# Mutating a minibinder against a Clostridium DUF2577 domain-containing protein

Target sequence: MFKDRENIAPPNFLIGKVVTLDPIKISINNGAAYFTEGQNLKVCETLKTMTGTIIVNGESQTFSIKRDLNENDEILCFPLNNKYFIAFDKI

Starting binder sequence: SREADLTPDQEGAVLAHPRAPVVEILKRALRDNPGLSPEVRRAIRRYVRRRERERARYAPIIAALFGN

The target is a DUF2577 domain-containing protein from Clostridium, possibly a single domain of it, and the binder has 68 residues and two helices. All structures and outcomes here are computed, and none has been checked by experiment.

The site has two largely hydrophobic regions. Target strand residues Ile54, Phe63 and Ile65 meet the binder's N-terminal loop, the start of helix 1 and the end of helix 2. Target Phe13, Ile15, Leu76 and Phe88 meet both helices and the loop between them. Polar partners on the target include Asn12, Thr62 and Asp89. Each variant is made from the best design so far and compared with it.

## Serine 1 to histidine

Changing serine 1 to histidine has a negative predicted effect. The serine only grazes target Ser60 and Thr62, and histidine finds no lasting partner. Farther away, binder Arg19 replaces Arg51 in a salt bridge with target Asp89 and approaches the like-charged target Arg67. The local contacts do not explain the result, and serine stays.

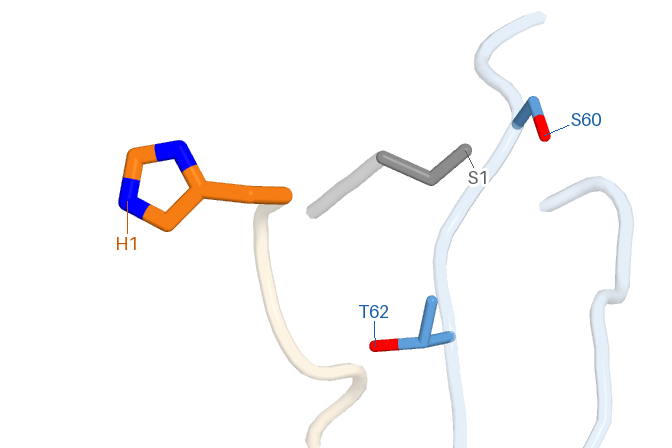
Serine 1 to histidine near target Ser60 and Thr62, with the old side chain gray, the new one orange and target residues blue. Dashes in these pictures mark polar contacts in a single prediction; the text follows the consensus of the predictions, so the two can differ.

## Asparagine 33 to isoleucine

The variant with asparagine 33 to isoleucine ranks worse. From the loop between the helices, asparagine hydrogen-bonds to target Asn12 and the backbone of target Pro11. Isoleucine rests against Pro11, but its side chain cannot form hydrogen bonds. This suggests that the spot suits a polar group, and the mutation is dropped.

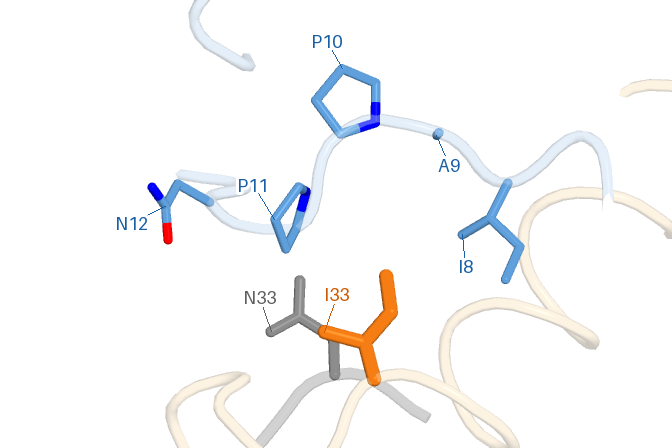
Asparagine 33 to isoleucine beside the target stretch from Ile8 to Asn12.

## Tyrosine 47 to glutamate, phenylalanine 66 to asparagine

Together, tyrosine 47 to glutamate and phenylalanine 66 to asparagine are computed to be highly unfavorable. Both sit in helix 2, where Tyr47 hydrogen-bonds to target Asp89 and lies against Lys90 and Ile91, while Phe66 covers target Ile54.

The variant cannot be placed reliably on the target, so its contacts are unknown. Glutamate could repel Asp89 and asparagine would cover Ile54 poorly, but their effects cannot be separated. Both aromatic residues stay.

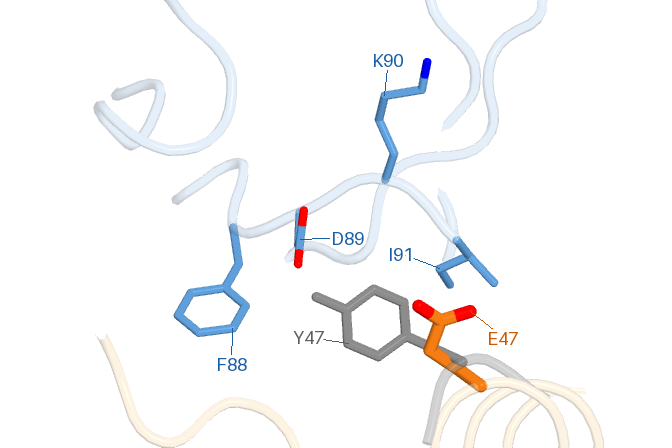
Tyrosine 47 to glutamate, with target Phe88, Asp89, Lys90 and Ile91.

## Alanine 4 to isoleucine, valine 14 to isoleucine, aspartate 32 to glutamate

Predicted binding is reduced by alanine 4 to isoleucine, valine 14 to isoleucine and aspartate 32 to glutamate. In helix 1, Ile14 keeps target Phe63 and Ile65 and adds Ile54, and Glu32 firms up a faint contact with target Pro10. In the N-terminal loop, Ile4 still meets target Gln61 but loses alanine's backbone hydrogen bond with target Thr62. That loss may outweigh the extra packing, and none of the three is kept.

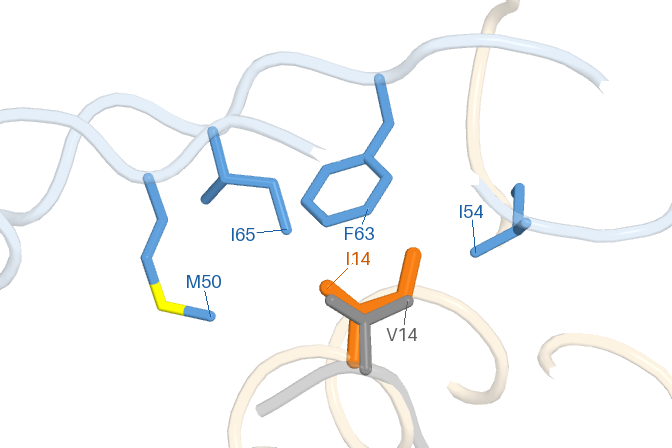
Valine 14 to isoleucine among target Met50, Ile54, Phe63 and Ile65.

## Leucine 6 to methionine, glutamate 11 to methionine

With leucine 6 to methionine and glutamate 11 to methionine, the design is expected to be a much weaker binder. Leu6 in the N-terminal loop and Glu11 in helix 1 both lean on target Ile65. Methionine might seem a good partner for isoleucine, yet no dependable arrangement of the complex emerges, leaving no new contacts to explain the drop. The pair is discarded.

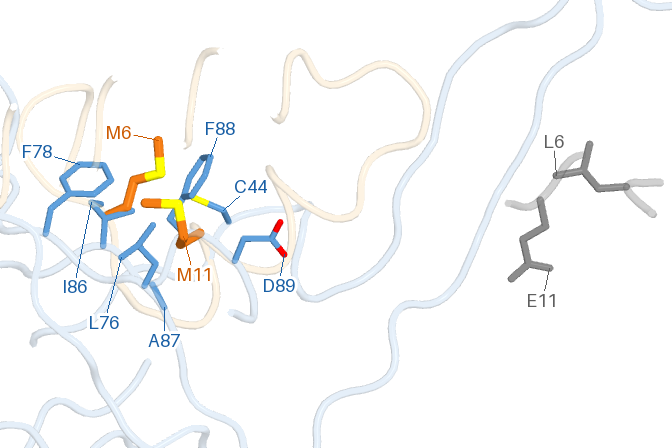
Leucine 6 to methionine and glutamate 11 to methionine, overlaid on the earlier design's pose, with target residues including Leu76, Phe78 and Phe88.

## Histidine 17 to arginine, valine 22 to isoleucine, alanine 56 to glutamate

Combining histidine 17 to arginine, valine 22 to isoleucine and alanine 56 to glutamate improves predicted binding. Positions 17 in helix 1 and 56 in helix 2 have no persistent target partner before or after. Position 22 in helix 1 stays against target Phe88, where isoleucine's extra carbon may fill space better, although no mutation is isolated.

Binder Pro18 also gains target Thr46 and Met50, and binder Arg19 pairs with target Asp89, while binder Leu15 and Asn33 give up some contact. All three mutations carry forward in the best design so far.

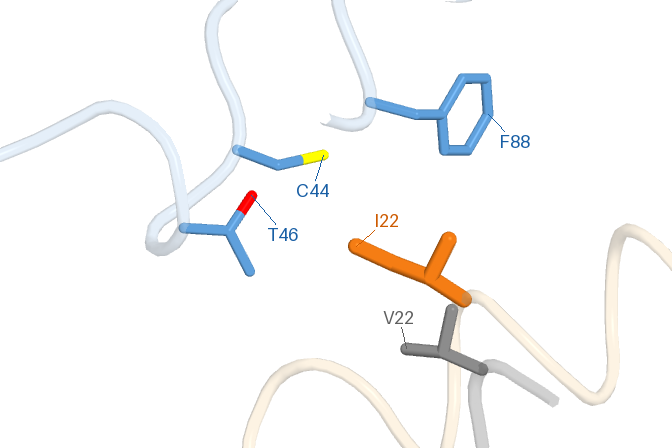
Valine 22 to isoleucine beside target Cys44, Thr46 and Phe88.

## Serine 1 to aspartate, arginine 2 to tyrosine, glutamate 39 to glutamine

The predicted effect of serine 1 to aspartate, arginine 2 to tyrosine and glutamate 39 to glutamine is negative. Asp1 loses serine's light touch on the target. Tyr2 still bonds to target Thr62, but no longer backbone to backbone. In helix 2, Gln39 stays on target Ile15 and removes a like-charge pairing with target Glu74. Any relief there may be offset by the looser N terminus, and the set is dropped.

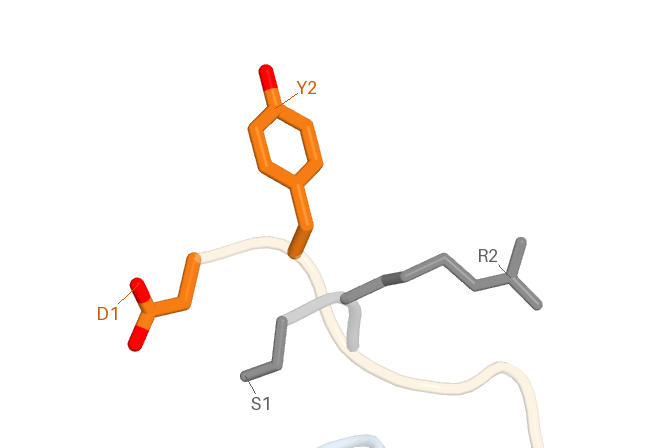
Arginine 2 to tyrosine and serine 1 to aspartate, with the old binder overlaid on the new pose and no target residue near enough to draw.

## Asparagine 33 to aspartate, arginine 55 to leucine

The variant carrying asparagine 33 to aspartate and arginine 55 to leucine ranks better. Aspartate is close to asparagine in shape and, unlike isoleucine, preserves the loop's hydrogen bond to target Asn12. Position 55 in helix 2 holds no regular target contact in either form. Elsewhere, binder Leu15 regains target Ile65 and binder Tyr47 settles against target Ile91. This packing may account for the gain, but either mutation could be responsible. Both are kept.

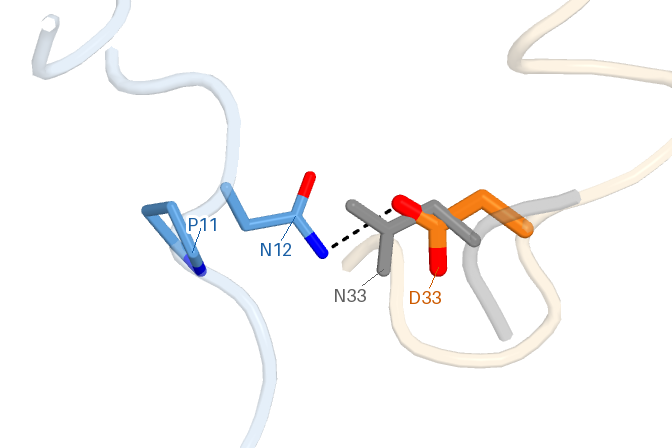
Asparagine 33 to aspartate next to target Pro11 and Asn12.

## Leucine 36 to phenylalanine

On its own, leucine 36 to phenylalanine sharply reduces predicted binding. The leucine, in the connecting loop, rests on target Phe13. The ring reaches both Phe13 and Asn12, but binder Asp33 loses its hydrogen bond to Asn12 and binder Ala29 leaves Phe13. The bulkier side chain probably makes room by displacing its neighbors, and leucine stays.

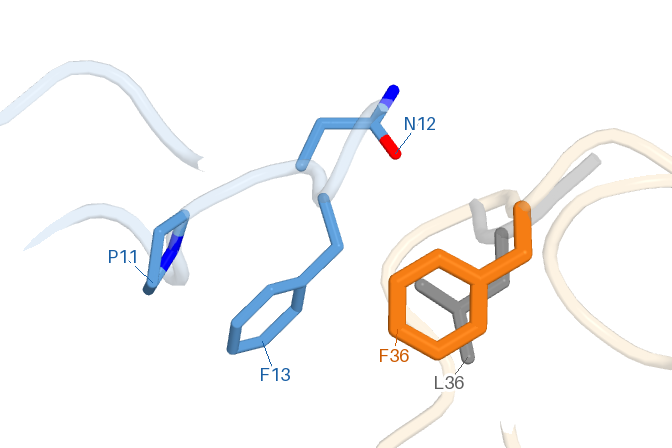
Leucine 36 to phenylalanine, with target Pro11, Asn12 and Phe13.

## Arginine 2 to glutamate, leucine 36 to phenylalanine, phenylalanine 66 to tyrosine

A variant with arginine 2 to glutamate, leucine 36 to phenylalanine and phenylalanine 66 to tyrosine ranks far worse. Glu2 gives up arginine's contact with target Gln61 and its backbone pairing with Thr62. Tyr66 holds target Ile54 but loses Phe63. Phe36 again spreads onto target Asn12 as binder Asp33 loses its bond there. Phe36 alone gives a large drop, so the cost of the other two is uncertain. None is carried forward.

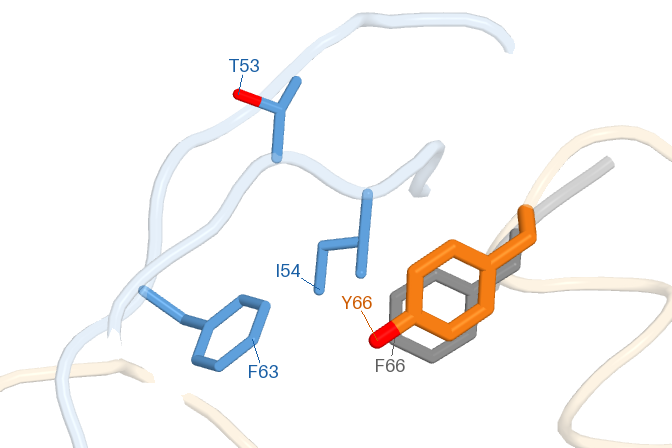
Phenylalanine 66 to tyrosine near target Thr53, Ile54 and Phe63.

## Isoleucine 22 to phenylalanine, isoleucine 25 to arginine

Pairing isoleucine 22 to phenylalanine with isoleucine 25 to arginine is computed to be strongly unfavorable. In helix 1, Phe22 extends beyond target Phe88 to Phe13, Leu76 and Phe78. Arg25 presses on target Phe13 and Phe78, where isoleucine only skims Phe13 and Phe88.

Meanwhile, binder Pro18 leaves target Thr46 and binder Ile44 leaves target Leu76. The ring may crowd this patch, or arginine's charge may be costly among aromatic side chains. Both isoleucines stay.

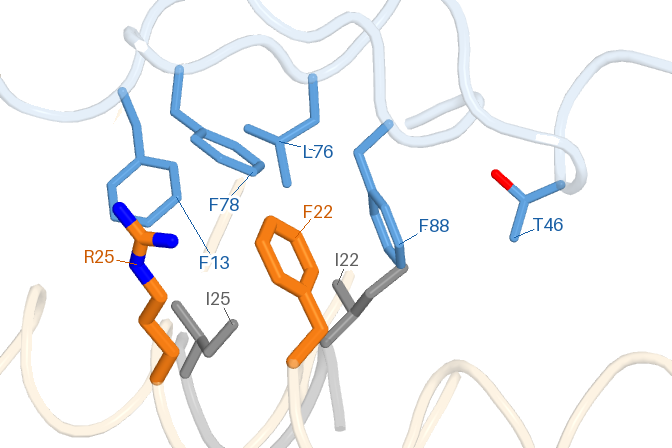
Isoleucine 22 to phenylalanine and isoleucine 25 to arginine among target Phe13, Thr46, Leu76, Phe78 and Phe88.

## Proline 18 to alanine

With proline 18 to alanine, the design is expected to be a stronger binder. Proline in helix 1 touches target Glu45, Thr46 and Met50, and alanine keeps only Met50. Binder Leu6 takes over from Phe66 on target Phe63, and binder Leu15 leaves Met50.

The contacts offer no clear reason for the gain. Alanine restores a backbone NH and generally suits helices, so helix 1 may sit more comfortably. The mutation joins the best design so far.

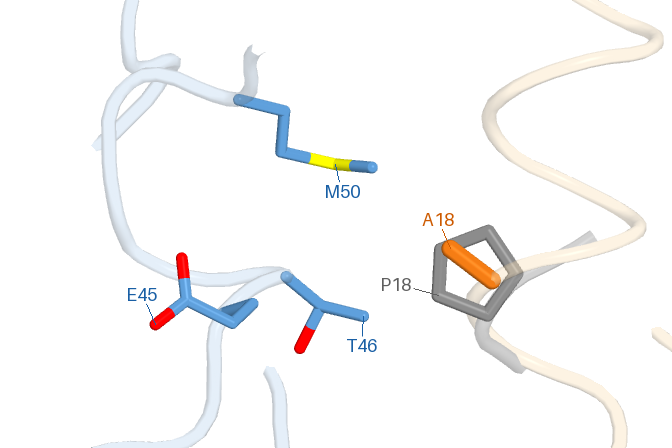
Proline 18 to alanine beside target Glu45, Thr46 and Met50.

## Glycine 35 to arginine, leucine 36 to tyrosine

Glycine 35 to arginine with leucine 36 to tyrosine has a large negative predicted effect. Tyr36 adds packing against target Asn12 and a hydrogen bond to the backbone of Pro11. However, Arg35 loses glycine's backbone bond to Asn12 and only brushes target Pro10, and binder Asp33 also loses its bond to Asn12. The resemblance to Phe36 suggests that a ring again disturbs the loop, though losing glycine may contribute. Neither is kept.

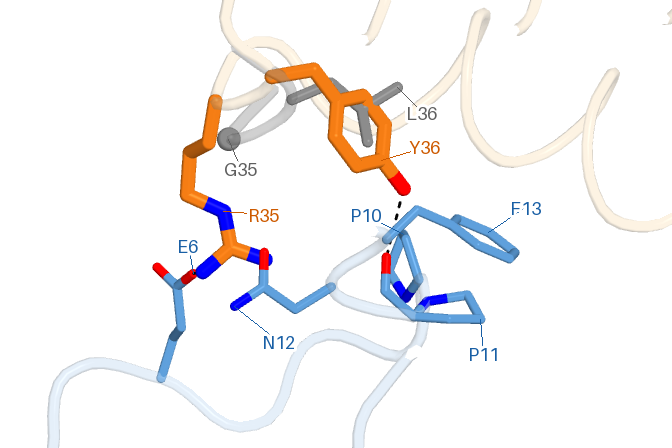
Leucine 36 to tyrosine and glycine 35 to arginine, with target Glu6 and Pro10 through Phe13.

## Isoleucine 22 to leucine

Predicted binding is essentially unchanged by isoleucine 22 to leucine. Leucine keeps target Phe88 but loses Thr46, and binder Ala29 slips off target Phe13. A medium-sized aliphatic side chain against Phe88 appears to be enough, with either branching pattern. Isoleucine stays.

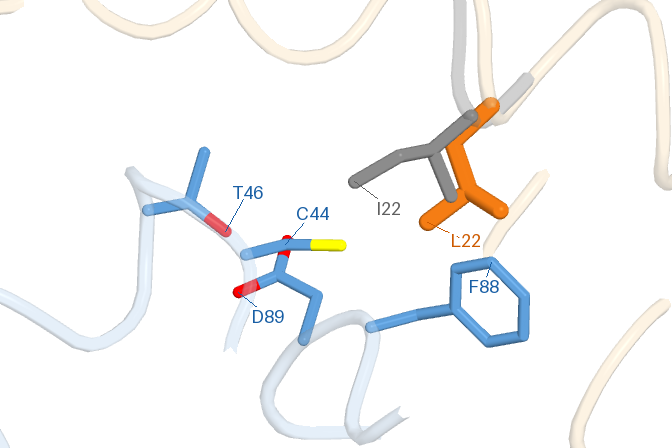
Isoleucine 22 to leucine near target Cys44, Thr46, Phe88 and Asp89.

## Glutamate 3 to aspartate, isoleucine 44 to tyrosine

After glutamate 3 to aspartate and isoleucine 44 to tyrosine, the design ranks far worse. Asp3 turns a glancing contact in the N-terminal loop into a hydrogen bond with target Thr62. Tyr44 in helix 2 meets target Phe13 and Leu76, as isoleucine does. Yet binder Glu39 and Val40 leave target Ile15, and binder Gly35 loses its bond to target Asn12. The ring may prop the helix away, although it is not tested alone. Both mutations are dropped.

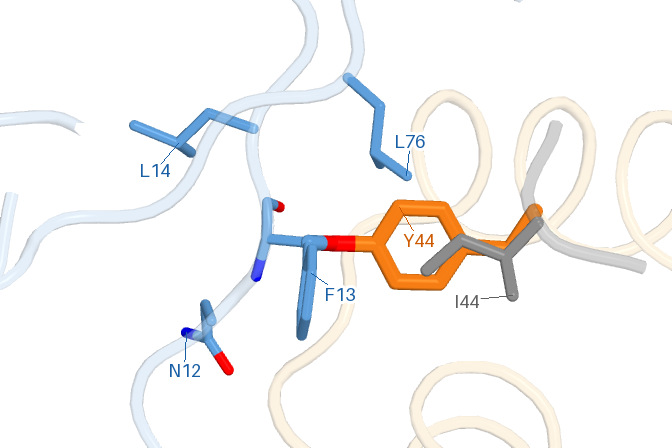
Isoleucine 44 to tyrosine, with target Asn12, Phe13, Leu14 and Leu76.

## Glutamate 3 to arginine

Changing glutamate 3 to arginine is computed to be about neutral. Glutamate makes only marginal contact with target Gln61, Thr62 and Ser64, and arginine does much the same with Gln61 and Thr62. Such a peripheral side chain probably has room for either charge. Glutamate is retained.

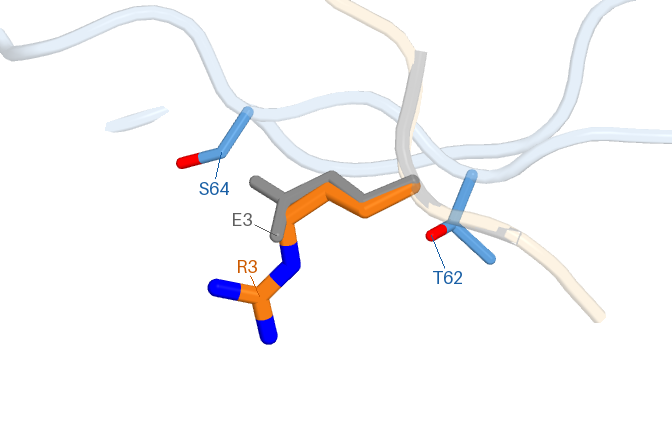
Glutamate 3 to arginine near target Thr62 and Ser64.

## Isoleucine 25 to lysine, glycine 35 to serine, alanine 64 to glycine

Isoleucine 25 to lysine, glycine 35 to serine and alanine 64 to glycine together are expected to give a weaker binder. Lys25 lies more firmly on target Phe88, Ser35 replaces glycine's backbone bond to target Asn12 with its own hydrogen bond, and position 64 still only grazes target Ile55.

These contacts do not explain the decline. Charge beside an aromatic patch, a more restricted loop or a glycine loosening helix 2 could each contribute. The set is not kept.

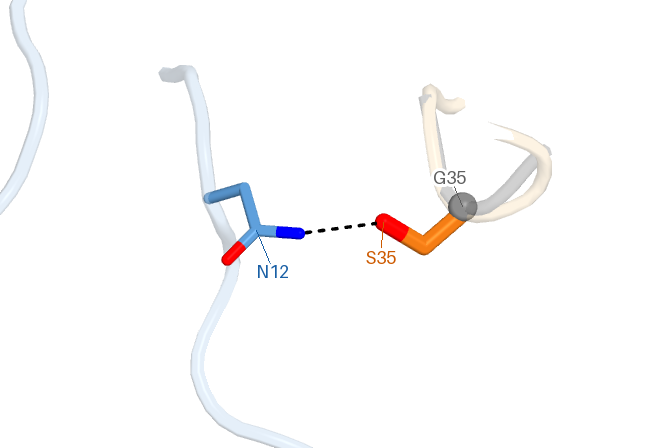
Glycine 35 to serine beside target Asn12.

## The final design

The best design overall is the one formed when alanine enters at position 18: SREADLTPDQEGAVLARARAPIVEILKRALRDDPGLSPEVRRAIRRYVRRRERELERYAPIIAALFGN

It carries histidine 17 to arginine, proline 18 to alanine, valine 22 to isoleucine, asparagine 33 to aspartate, arginine 55 to leucine and alanine 56 to glutamate. It ranks far better than the start, and its interface is predicted with confidence.

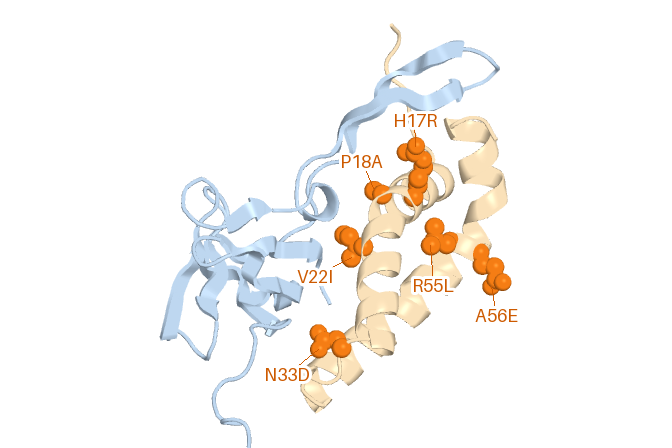
The whole final complex, with the target pale blue, the binder pale orange and side chains that differ from the start as orange spheres.

## What this target wants from a binder

On the target's Phe13, Ile15, Leu76 and Phe88 surface, the predictions favor moderate aliphatic side chains: isoleucine or leucine at binder position 22, leucine at 36 and probably isoleucine at 44, alongside the unmutated Leu26 and Val40. At target Asn12, they favor a loop that offers hydrogen bonds, with aspartate or asparagine at 33 and glycine at 35. Alanine is preferred to proline at 18.

Along the target's strands, the favored design pairs the backbones of binder residues 2 and 4 with Thr62. Binder Leu6, Glu11, Val14, Leu15 and Phe66 cover target Ile54, Phe63 and Ile65, and binder Tyr47 supplies both packing and a hydrogen bond at target Asp89. Mutations at these positions are tested only in combination, if at all, so their individual importance is less certain.

The predictions weigh most clearly against an aromatic ring at binder position 36. Combined mutations also argue against rings at 22 and 44, positive charge at 25, and removing the rings at 47 and 66 together. They favor side chains that fit while leaving their neighbors' packing and the hydrogen bonds to target Asn12 and Thr62 intact.